Mutating a Minibinder for DUF7674, Step by Step

Target, the DUF7674 domain-containing protein from Gemmatimonadota: MSSFLESTLLSSCPDLRESWQAHRRSFGPGEEPDDQMLLDAVRRHVLGLLAAGRAAEFSRFARALERLIGEADPILYDLLREGLLRPLARDVREAGVEPSCVAPYLGARTSLAWPKEP
Starting minibinder, the first incumbent: MLSRAQRREYRKRVEKKFPAYERRFKEENGLGPGPLSDEQFDAFVEYLRRLWRGKSPEEKAEIARRARA

The two are predicted to dock like this:
Amino acid sequence: MSSFLESTLLSSCPDLRESWQAHRRSFGPGEEPDDQMLLDAVRRHVLGLLAAGRAAEFSRFARALERLIGEADPILYDLLREGLLRPLARDVREAGVEPSCVAPYLGARTSLAWPKEP
Amino acid sequence: MLSRAQRREYRKRVEKKFPAYERRFKEENGLGPGPLSDEQFDAFVEYLRRLWRGKSPEEKAEIARRARA
């Protein structure tokens, strides 16, 4: 049913969980959302947290992200880096979010995976 | 285990980023060049997990950076 990726991310983002589950139910027989759709939804949600200054909620997400990266197989690690971290870093820069709103909350493994930015 | 959607995404990512590892897995297991079955693909993912085990976070990040197309 739910994957380690999905359950971990949604437990850290409870406001997103209900809307994501409603989205999943809209799929017809034999149709399932892929992991990239989930990552896109999480990215949009997390960017909203940052833009609204909801640091405690971002920190909760960052802790879950650190767990995922630490436990990821190589394929999931690459998916997280390319499908979530790179696009999120881009969105953060383009939205004008200060690095101090993001970097202090990232764990050591996440920081290593995060694309380098000035 | 991997869901159907997860396996589909994983297969795309393996083809793009890990083709040499897949070839080696096939060779080590006496498999032909055709696509792995779902059961064989799950075994391949476990093979990658074993290779990844014990690597430092720095090593993992470097491997992922070098796999980038």

The structures and binding outcomes described here all come from a predictive model; none has been measured.

1. What does A61E do on the binder's helix 4, where A61 packs only against the target's L112? Prediction: the mutant scores above the incumbent and replaces it. E61 keeps L112, packs along the target's R81, forms a salt bridge with it and hydrogen-bonds to Y77. The likely reason is charge: an acid now faces a basic target residue that alanine could not engage.

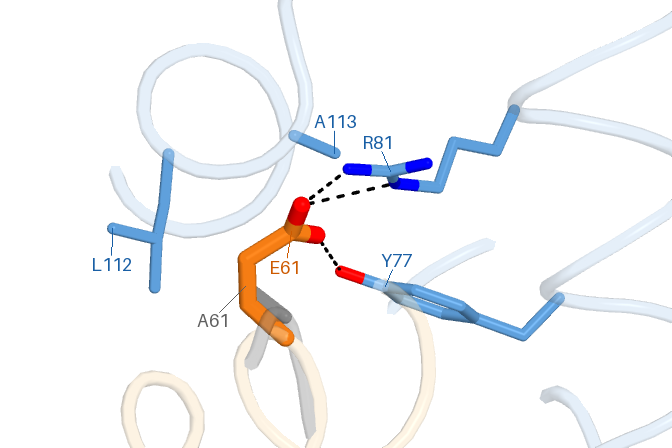
Close-up of A61E, with the old side chain gray, the new one orange and the target's Y77, R81, L112 and A113 blue. The close-ups each come from a single predicted structure, whose polar contacts are dashed; the description keeps to bonds found in a majority of the models.

2. Can the incumbent take A5M/F18I/A64D/R68K together? A5, on helix 1, only grazes the target's M1 and E32. F18, in the loop after it, packs on P74, I75 and D78. On helix 4, A64 packs on Y77, while R68 pairs with E82 but sits near the like-charged R81 and R86. Prediction: a large loss, and the incumbent stays. The model finds no reliable placement for this binder, so there are no new contacts to read, and the four mutations cannot be told apart.

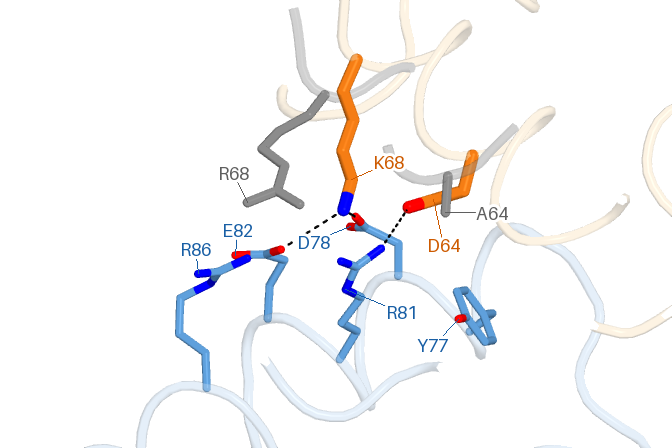
Close-up of R68K and A64D, with the target's Y77, D78, R81, E82 and R86.

3. How does E9Y/F18Y/E61A/A64F fare? E9, on helix 1, packs on the target's D34 and lies close to D34 and D35, acids like itself. F18 and A64 have the contacts just described, and E61 holds R81, Y77 and L112. Prediction: the quadruple mutant scores far below the incumbent, which is kept. Again no dependable pose emerges. E61A does remove the acid that faces R81, but nothing here separates its effect from the other three.

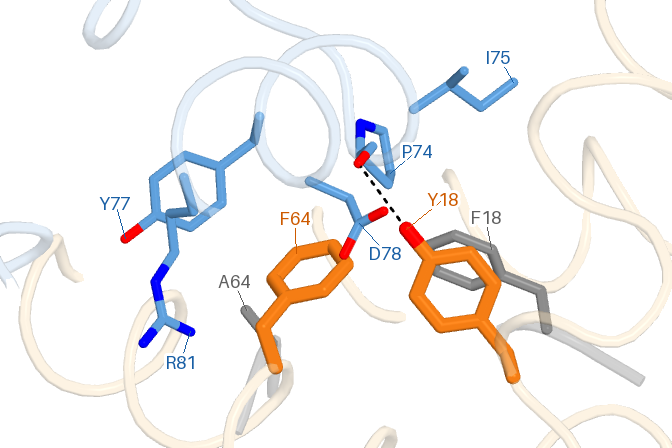
Close-up of F18Y and A64F, with the target's P74, I75, Y77, D78 and R81.

4. What if R13, in the middle of helix 1, becomes tyrosine (R13Y)? R13 packs on the target's I75, D78 and L79 and forms a salt bridge with D78. Prediction: the modelled interaction gets weaker, and R13 stays. Y13 still packs on I75 and L79 and hydrogen-bonds to D78, and the binder's R68 picks up a salt bridge with D78. A plausible cost is the positive charge lost beside an acid.

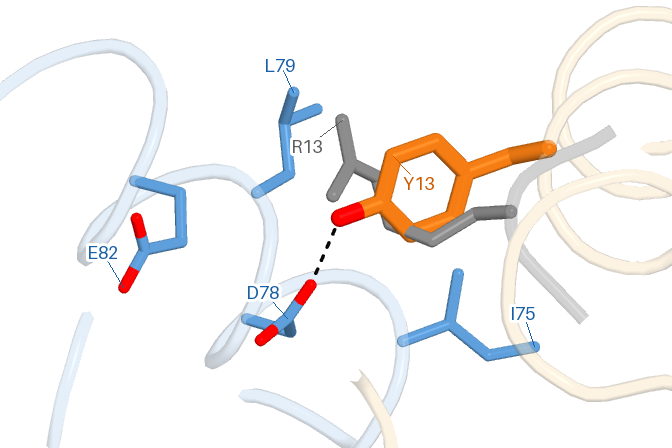
Close-up of R13Y, with the target's I75, D78, L79 and E82.

5. Is there room for one more carbon at position 14 of helix 1, in V14I? V14 packs on the target's I75. Prediction: the modelled interface deteriorates, so valine remains. I14 still packs on I75, but the neighboring Y10 loses its packing on D73, and R13 loses its packing on I75 and D78. The larger side chain may be crowding its neighbors.

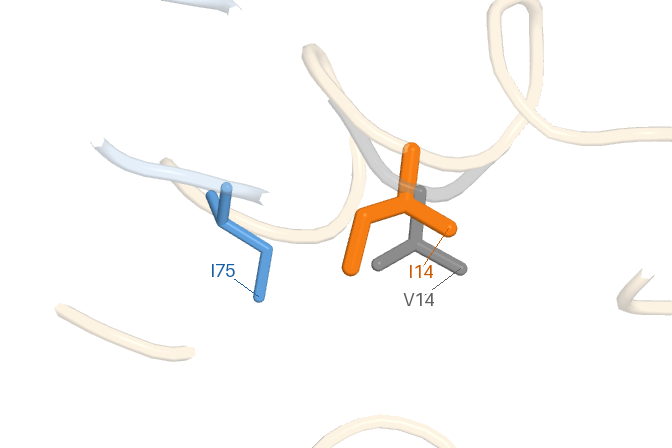
Close-up of V14I, with the target's I75.

6. Does a greasier side chain help at position 60 of helix 4? K60M replaces a lysine that only brushes the target's G70 and Y77. Prediction: a loss, and the incumbent is unchanged. M60 packs on G70 and R109, K17 gains a salt bridge with D78, and W52 gains contacts with I69 and A72. Against that, E61 loses its salt bridge with R81, and R13 its packing on D78. Losing the E61 charge pair may outweigh the gains, though the contacts are mixed.

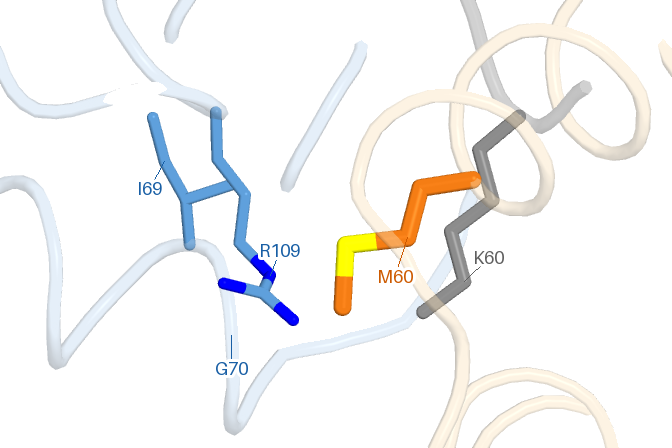
Close-up of K60M, with the target's I69, G70 and R109.

7. What follows from Y10M/F18L/E58A/E61L? Y10, on helix 1, hydrogen-bonds to the target's D73 and packs on D73 and I75. F18 packs on P74, I75 and D78. On helix 4, E58 packs on L112, and E61 holds R81, Y77 and L112. Prediction: this mutant scores far below the incumbent and is dropped. M10 and L18 keep only I75, A58 hardly reaches L112, and L61 packs on R81 and L112 without the salt bridge or hydrogen bond. Lost polar and aromatic contacts probably contribute, but no single mutation can be blamed.

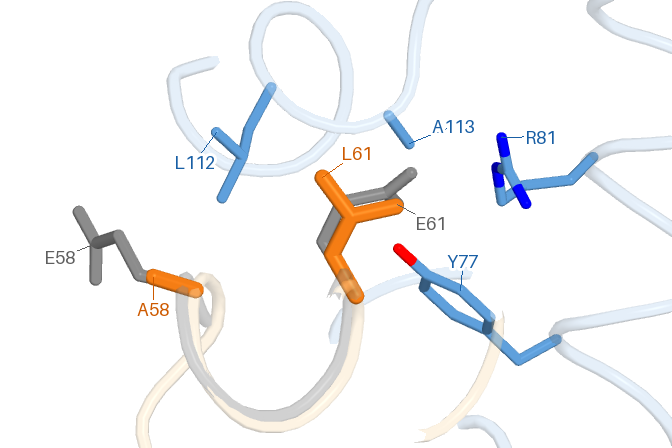
Close-up of E61L and E58A, with the target's Y77, R81, L112 and A113.

8. How much does R68 matter near the end of helix 4? R68Y removes an arginine that pairs with the target's E82 but sits close to R81 and R86. Prediction: no real change, and the incumbent is retained. Y68 makes no lasting contact with the target. Perhaps the arginine's attraction to E82 and its repulsion from R81 and R86 roughly cancel.

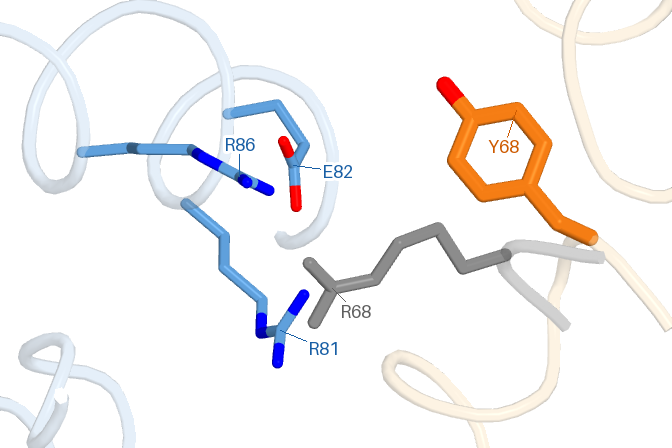
Close-up of R68Y, with the target's R81, E82 and R86.

9. With F18Y made alone, what does one added hydroxyl do to a ring that packs on the target's P74, I75 and D78? Prediction: the mutant scores below the incumbent, and phenylalanine stays. Y18 merely grazes P74. Elsewhere E61 gains packing on A113, while Y10 loses both its hydrogen bond to D73 and its packing there. The added polar group probably suits the greasy contact with P74 and I75 poorly.

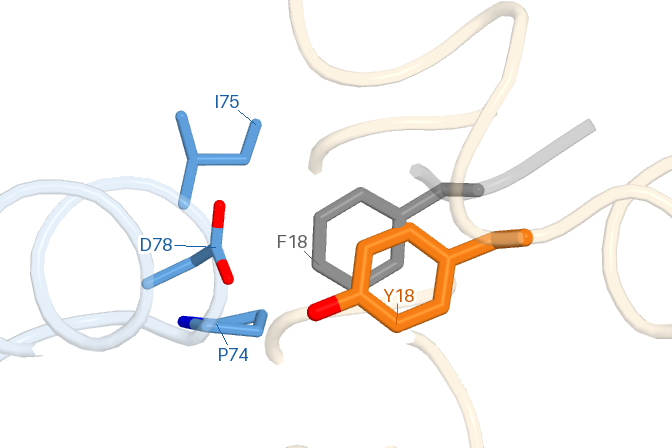
Close-up of F18Y, with the target's P74, I75 and D78.

10. Does the choice of basic residue matter at position 17, near the end of helix 1? K17R swaps a lysine that just touches the target's D78. Prediction: a gain, and the mutant becomes the incumbent. R17 packs on D78 and forms a salt bridge with it, and K12 gains one with D34. Arginine's larger charged group likely engages the acid more fully.

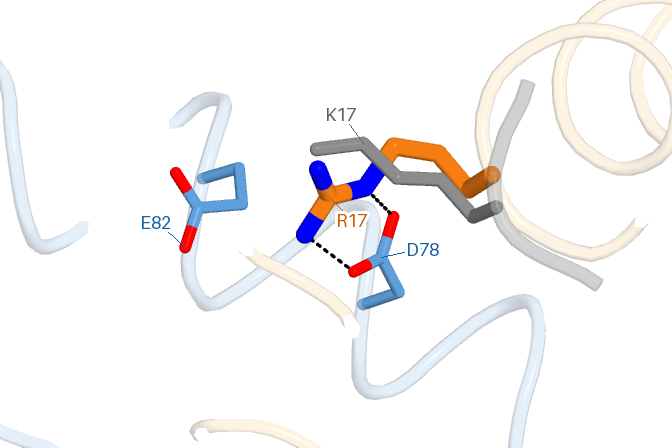
Close-up of K17R, with the target's D78 and E82.

11. Can a flexible, greasy side chain stand in for the ring at position 18? F18M is made on the R17 incumbent, where F18 still packs on the target's P74, I75 and D78. Prediction: the modelled interface deteriorates, and the incumbent holds. M18 keeps I75 and D78 but loses P74. E9 also loses its contacts with D35, and R13 its packing on D78. Methionine is greasy but has no aromatic ring to lay against P74, which may be the cost.

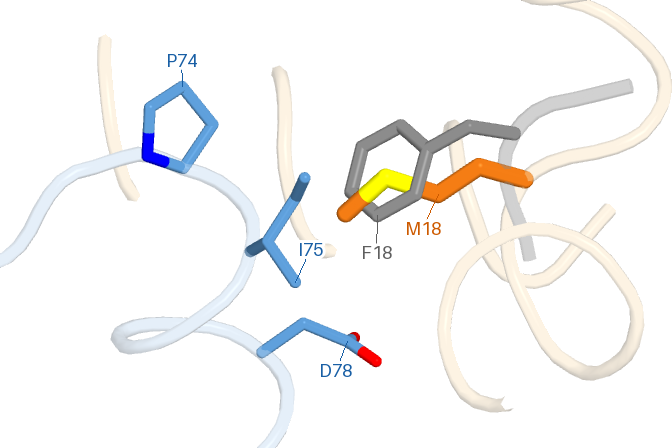
Close-up of F18M, with the target's P74, I75 and D78.

12. Does R13Y behave differently now that R17 is present? R13 still packs on the target's I75, D78 and L79 and pairs with D78. Prediction: the mutant again scores below the incumbent and is not kept. Y13 hydrogen-bonds to D78 and to the backbone of D78 and L79, and R49 gains packing on P74. The lost positive charge remains the likeliest cost, despite the added hydrogen bonds.

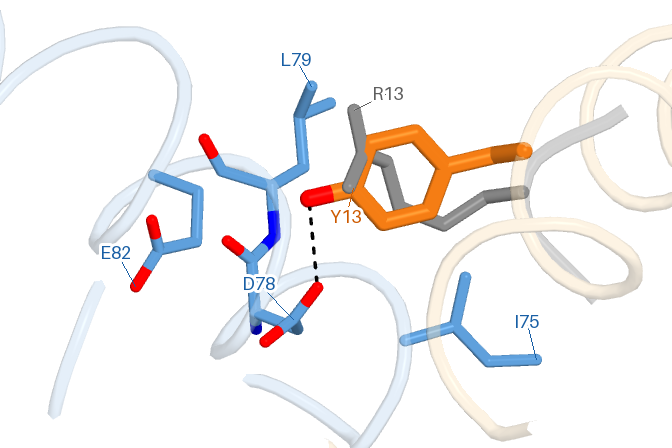
Close-up of R13Y on the R17 background, with the target's I75, D78, L79 and E82.

13. Could a new positive charge on helix 1 reach the target's acids? Q6K changes a glutamine with no steady contact. Prediction: a loss, so Q6 stays. K6 does form a salt bridge with the target's D35, packs on S2 and D35, and hydrogen-bonds to the backbone of P33. Meanwhile K12 loses its salt bridge with D34 and Y10 its packing on D73. The local contacts look favorable and do not explain the result; the losses nearby may.

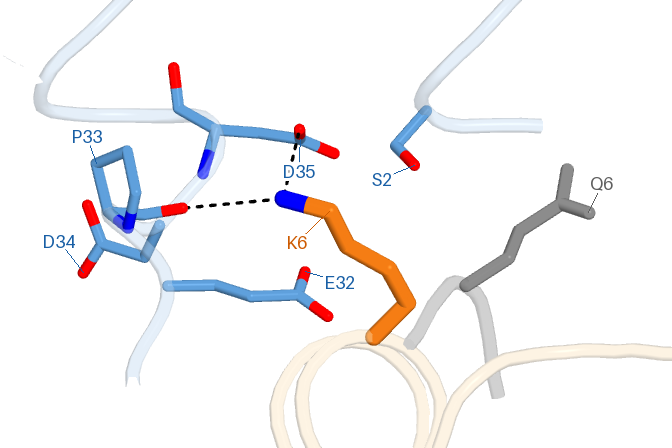
Close-up of Q6K, with the target's S2, E32, P33, D34 and D35.

14. Does the R17 background rescue F18Y? F18 has the same partners as before: the target's P74, I75 and D78. Prediction: the modelled interaction gets weaker, and F18 is kept. Y18 hydrogen-bonds to the backbone of P74 and packs on D78 but loses I75. R13 gains a hydrogen bond to Q36, while E9 loses its contacts with D35 and Y10 its packing on D73. As before, the hydroxyl seems to cost greasy contact.

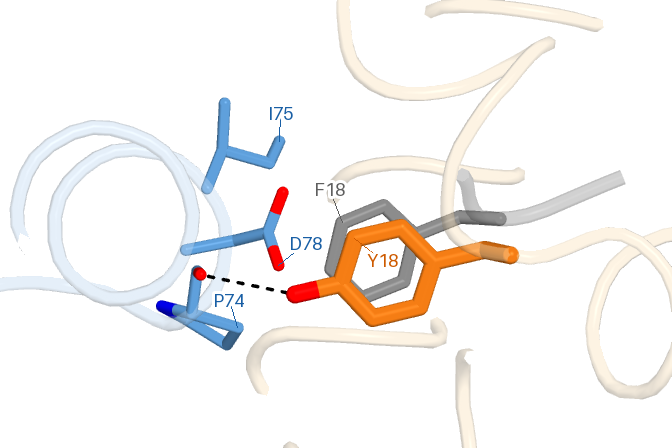
Close-up of F18Y on the R17 background, with the target's P74, I75 and D78.

15. If position 13 keeps its charge but changes shape, what happens? R13K replaces the arginine that packs on the target's I75, D78 and L79 and pairs with D78. Prediction: the two designs score about level, and the incumbent stays. K13 turns to D35, forming a salt bridge there, and still packs on I75. E9 loses its contacts with D34 and D35. Either basic residue can find an acid here, which may explain the tie.

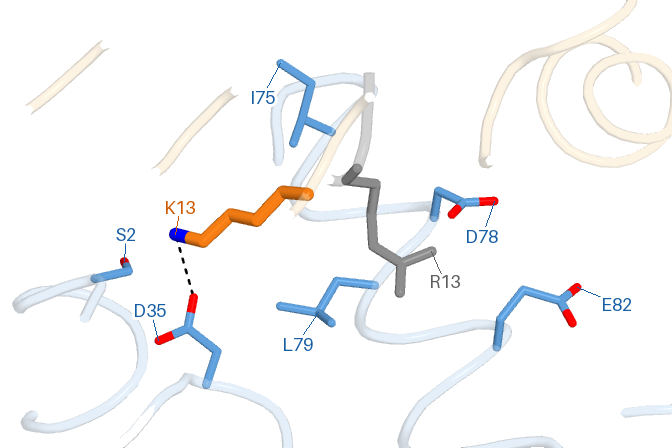
Close-up of R13K, with the target's S2, D35, I75, D78, L79 and E82.

16. What does E9F/R13Y/R50E/A64V do as a set? E9 packs on the target's D34 and D35 and hydrogen-bonds to the backbone of D35, despite the like charge. R13 pairs with D78, A64 packs on Y77, and R50, on helix 3, has no steady contact. Prediction: the set scores above the incumbent and replaces it. F9 packs on D34, Q36 and L79; Y13 hydrogen-bonds to D78 and to the backbone of D78 and L79; V64 reaches Y77, D78 and R81; E50 touches nothing. S3 and Q6 gain contacts with E32, D34 and D35, while Y10 loses D73 and K12 loses D34. Removing an acid from an acidic patch may help, but the set does not show which mutation matters.

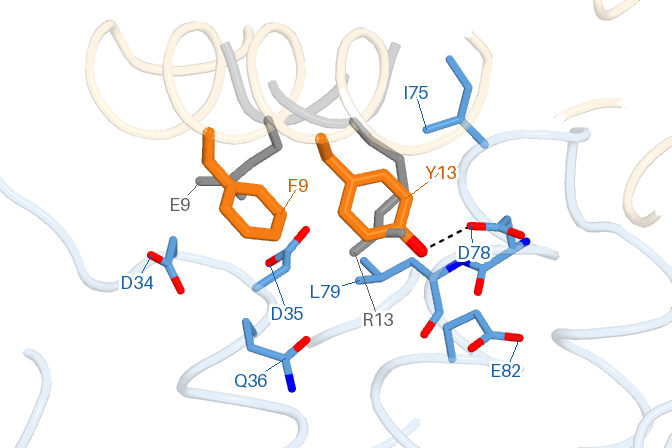
Close-up of R13Y and E9F, with the target's D34, D35, Q36, I75, D78, L79 and E82.

17. Does position 9 need phenylalanine, or will another aromatic do? F9H tests a smaller, more polar ring in place of one that packs on the target's D34, Q36 and L79. Prediction: a loss, and F9 stays. H9 only grazes D34. S3 loses its hydrogen bond to E32, and Q6 its contacts with D34 and D35, though Y13 gains packing on I75. The less greasy ring probably gives up useful contact with L79.

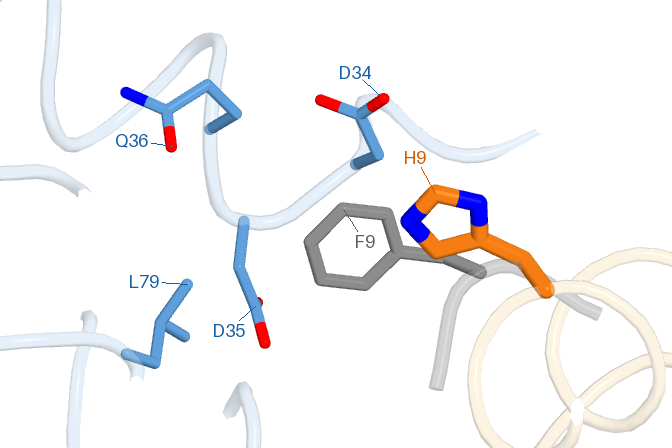
Close-up of F9H, with the target's D34, D35, Q36 and L79.

The best design overall is the incumbent from step 16, which carries E9F/R13Y/K17R/R50E/A61E/A64V and shows a large predicted gain over the start.

Final design: MLSRAQRRFYRKYVEKRFPAYERRFKEENGLGPGPLSDEQFDAFVEYLRELWRGKSPEEKEEIVRRARA

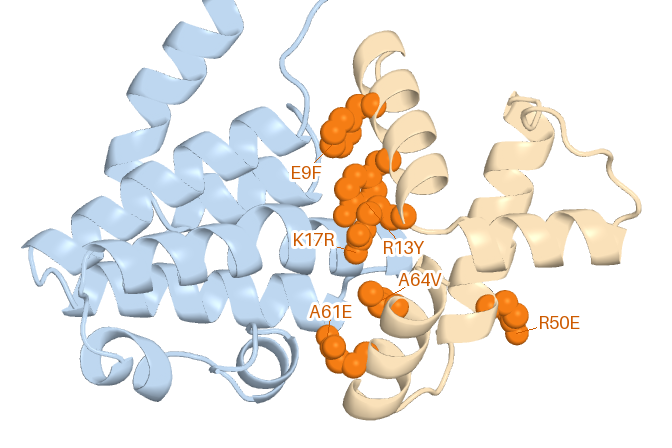
The whole final complex, with the target pale blue, the binder pale orange and the side chains that differ from the start shown as orange spheres.

What does this target want from a binder? The predictions favor a greasy center edged with matched charges. At the center, F18 meets P74, I75 and D78. Tyrosine and methionine each lose there when made alone, and isoleucine and leucine appear only in sets that fail, so a plain aromatic ring is the best-supported choice. V14 and L48 also cover I75, and isoleucine at 14 is predicted to be worse. W52 spans D73, P74 and Y77; it was never varied, so its importance is inferred from contacts alone.

Around the center, charge should oppose charge. Arginine at 17 is favored over lysine, facing D78 and E82, and R49 pairs with D73. Glutamate at 61 suits R81 and Y77. Position 13 accepts arginine or lysine equally; tyrosine loses there twice alone, yet sits in the best design, so its value seems to depend on its surroundings. At position 9, phenylalanine beats histidine in the final background, while its advantage over glutamate was seen only within a set. Valine at 64 carries the same doubt.

The predictions advise against adding polarity at 18 or bulk at 14, and against assuming that every new contact helps: K6 and M60 both gain contacts and still score lower. Position 68 looks tolerant, since losing its arginine changes little.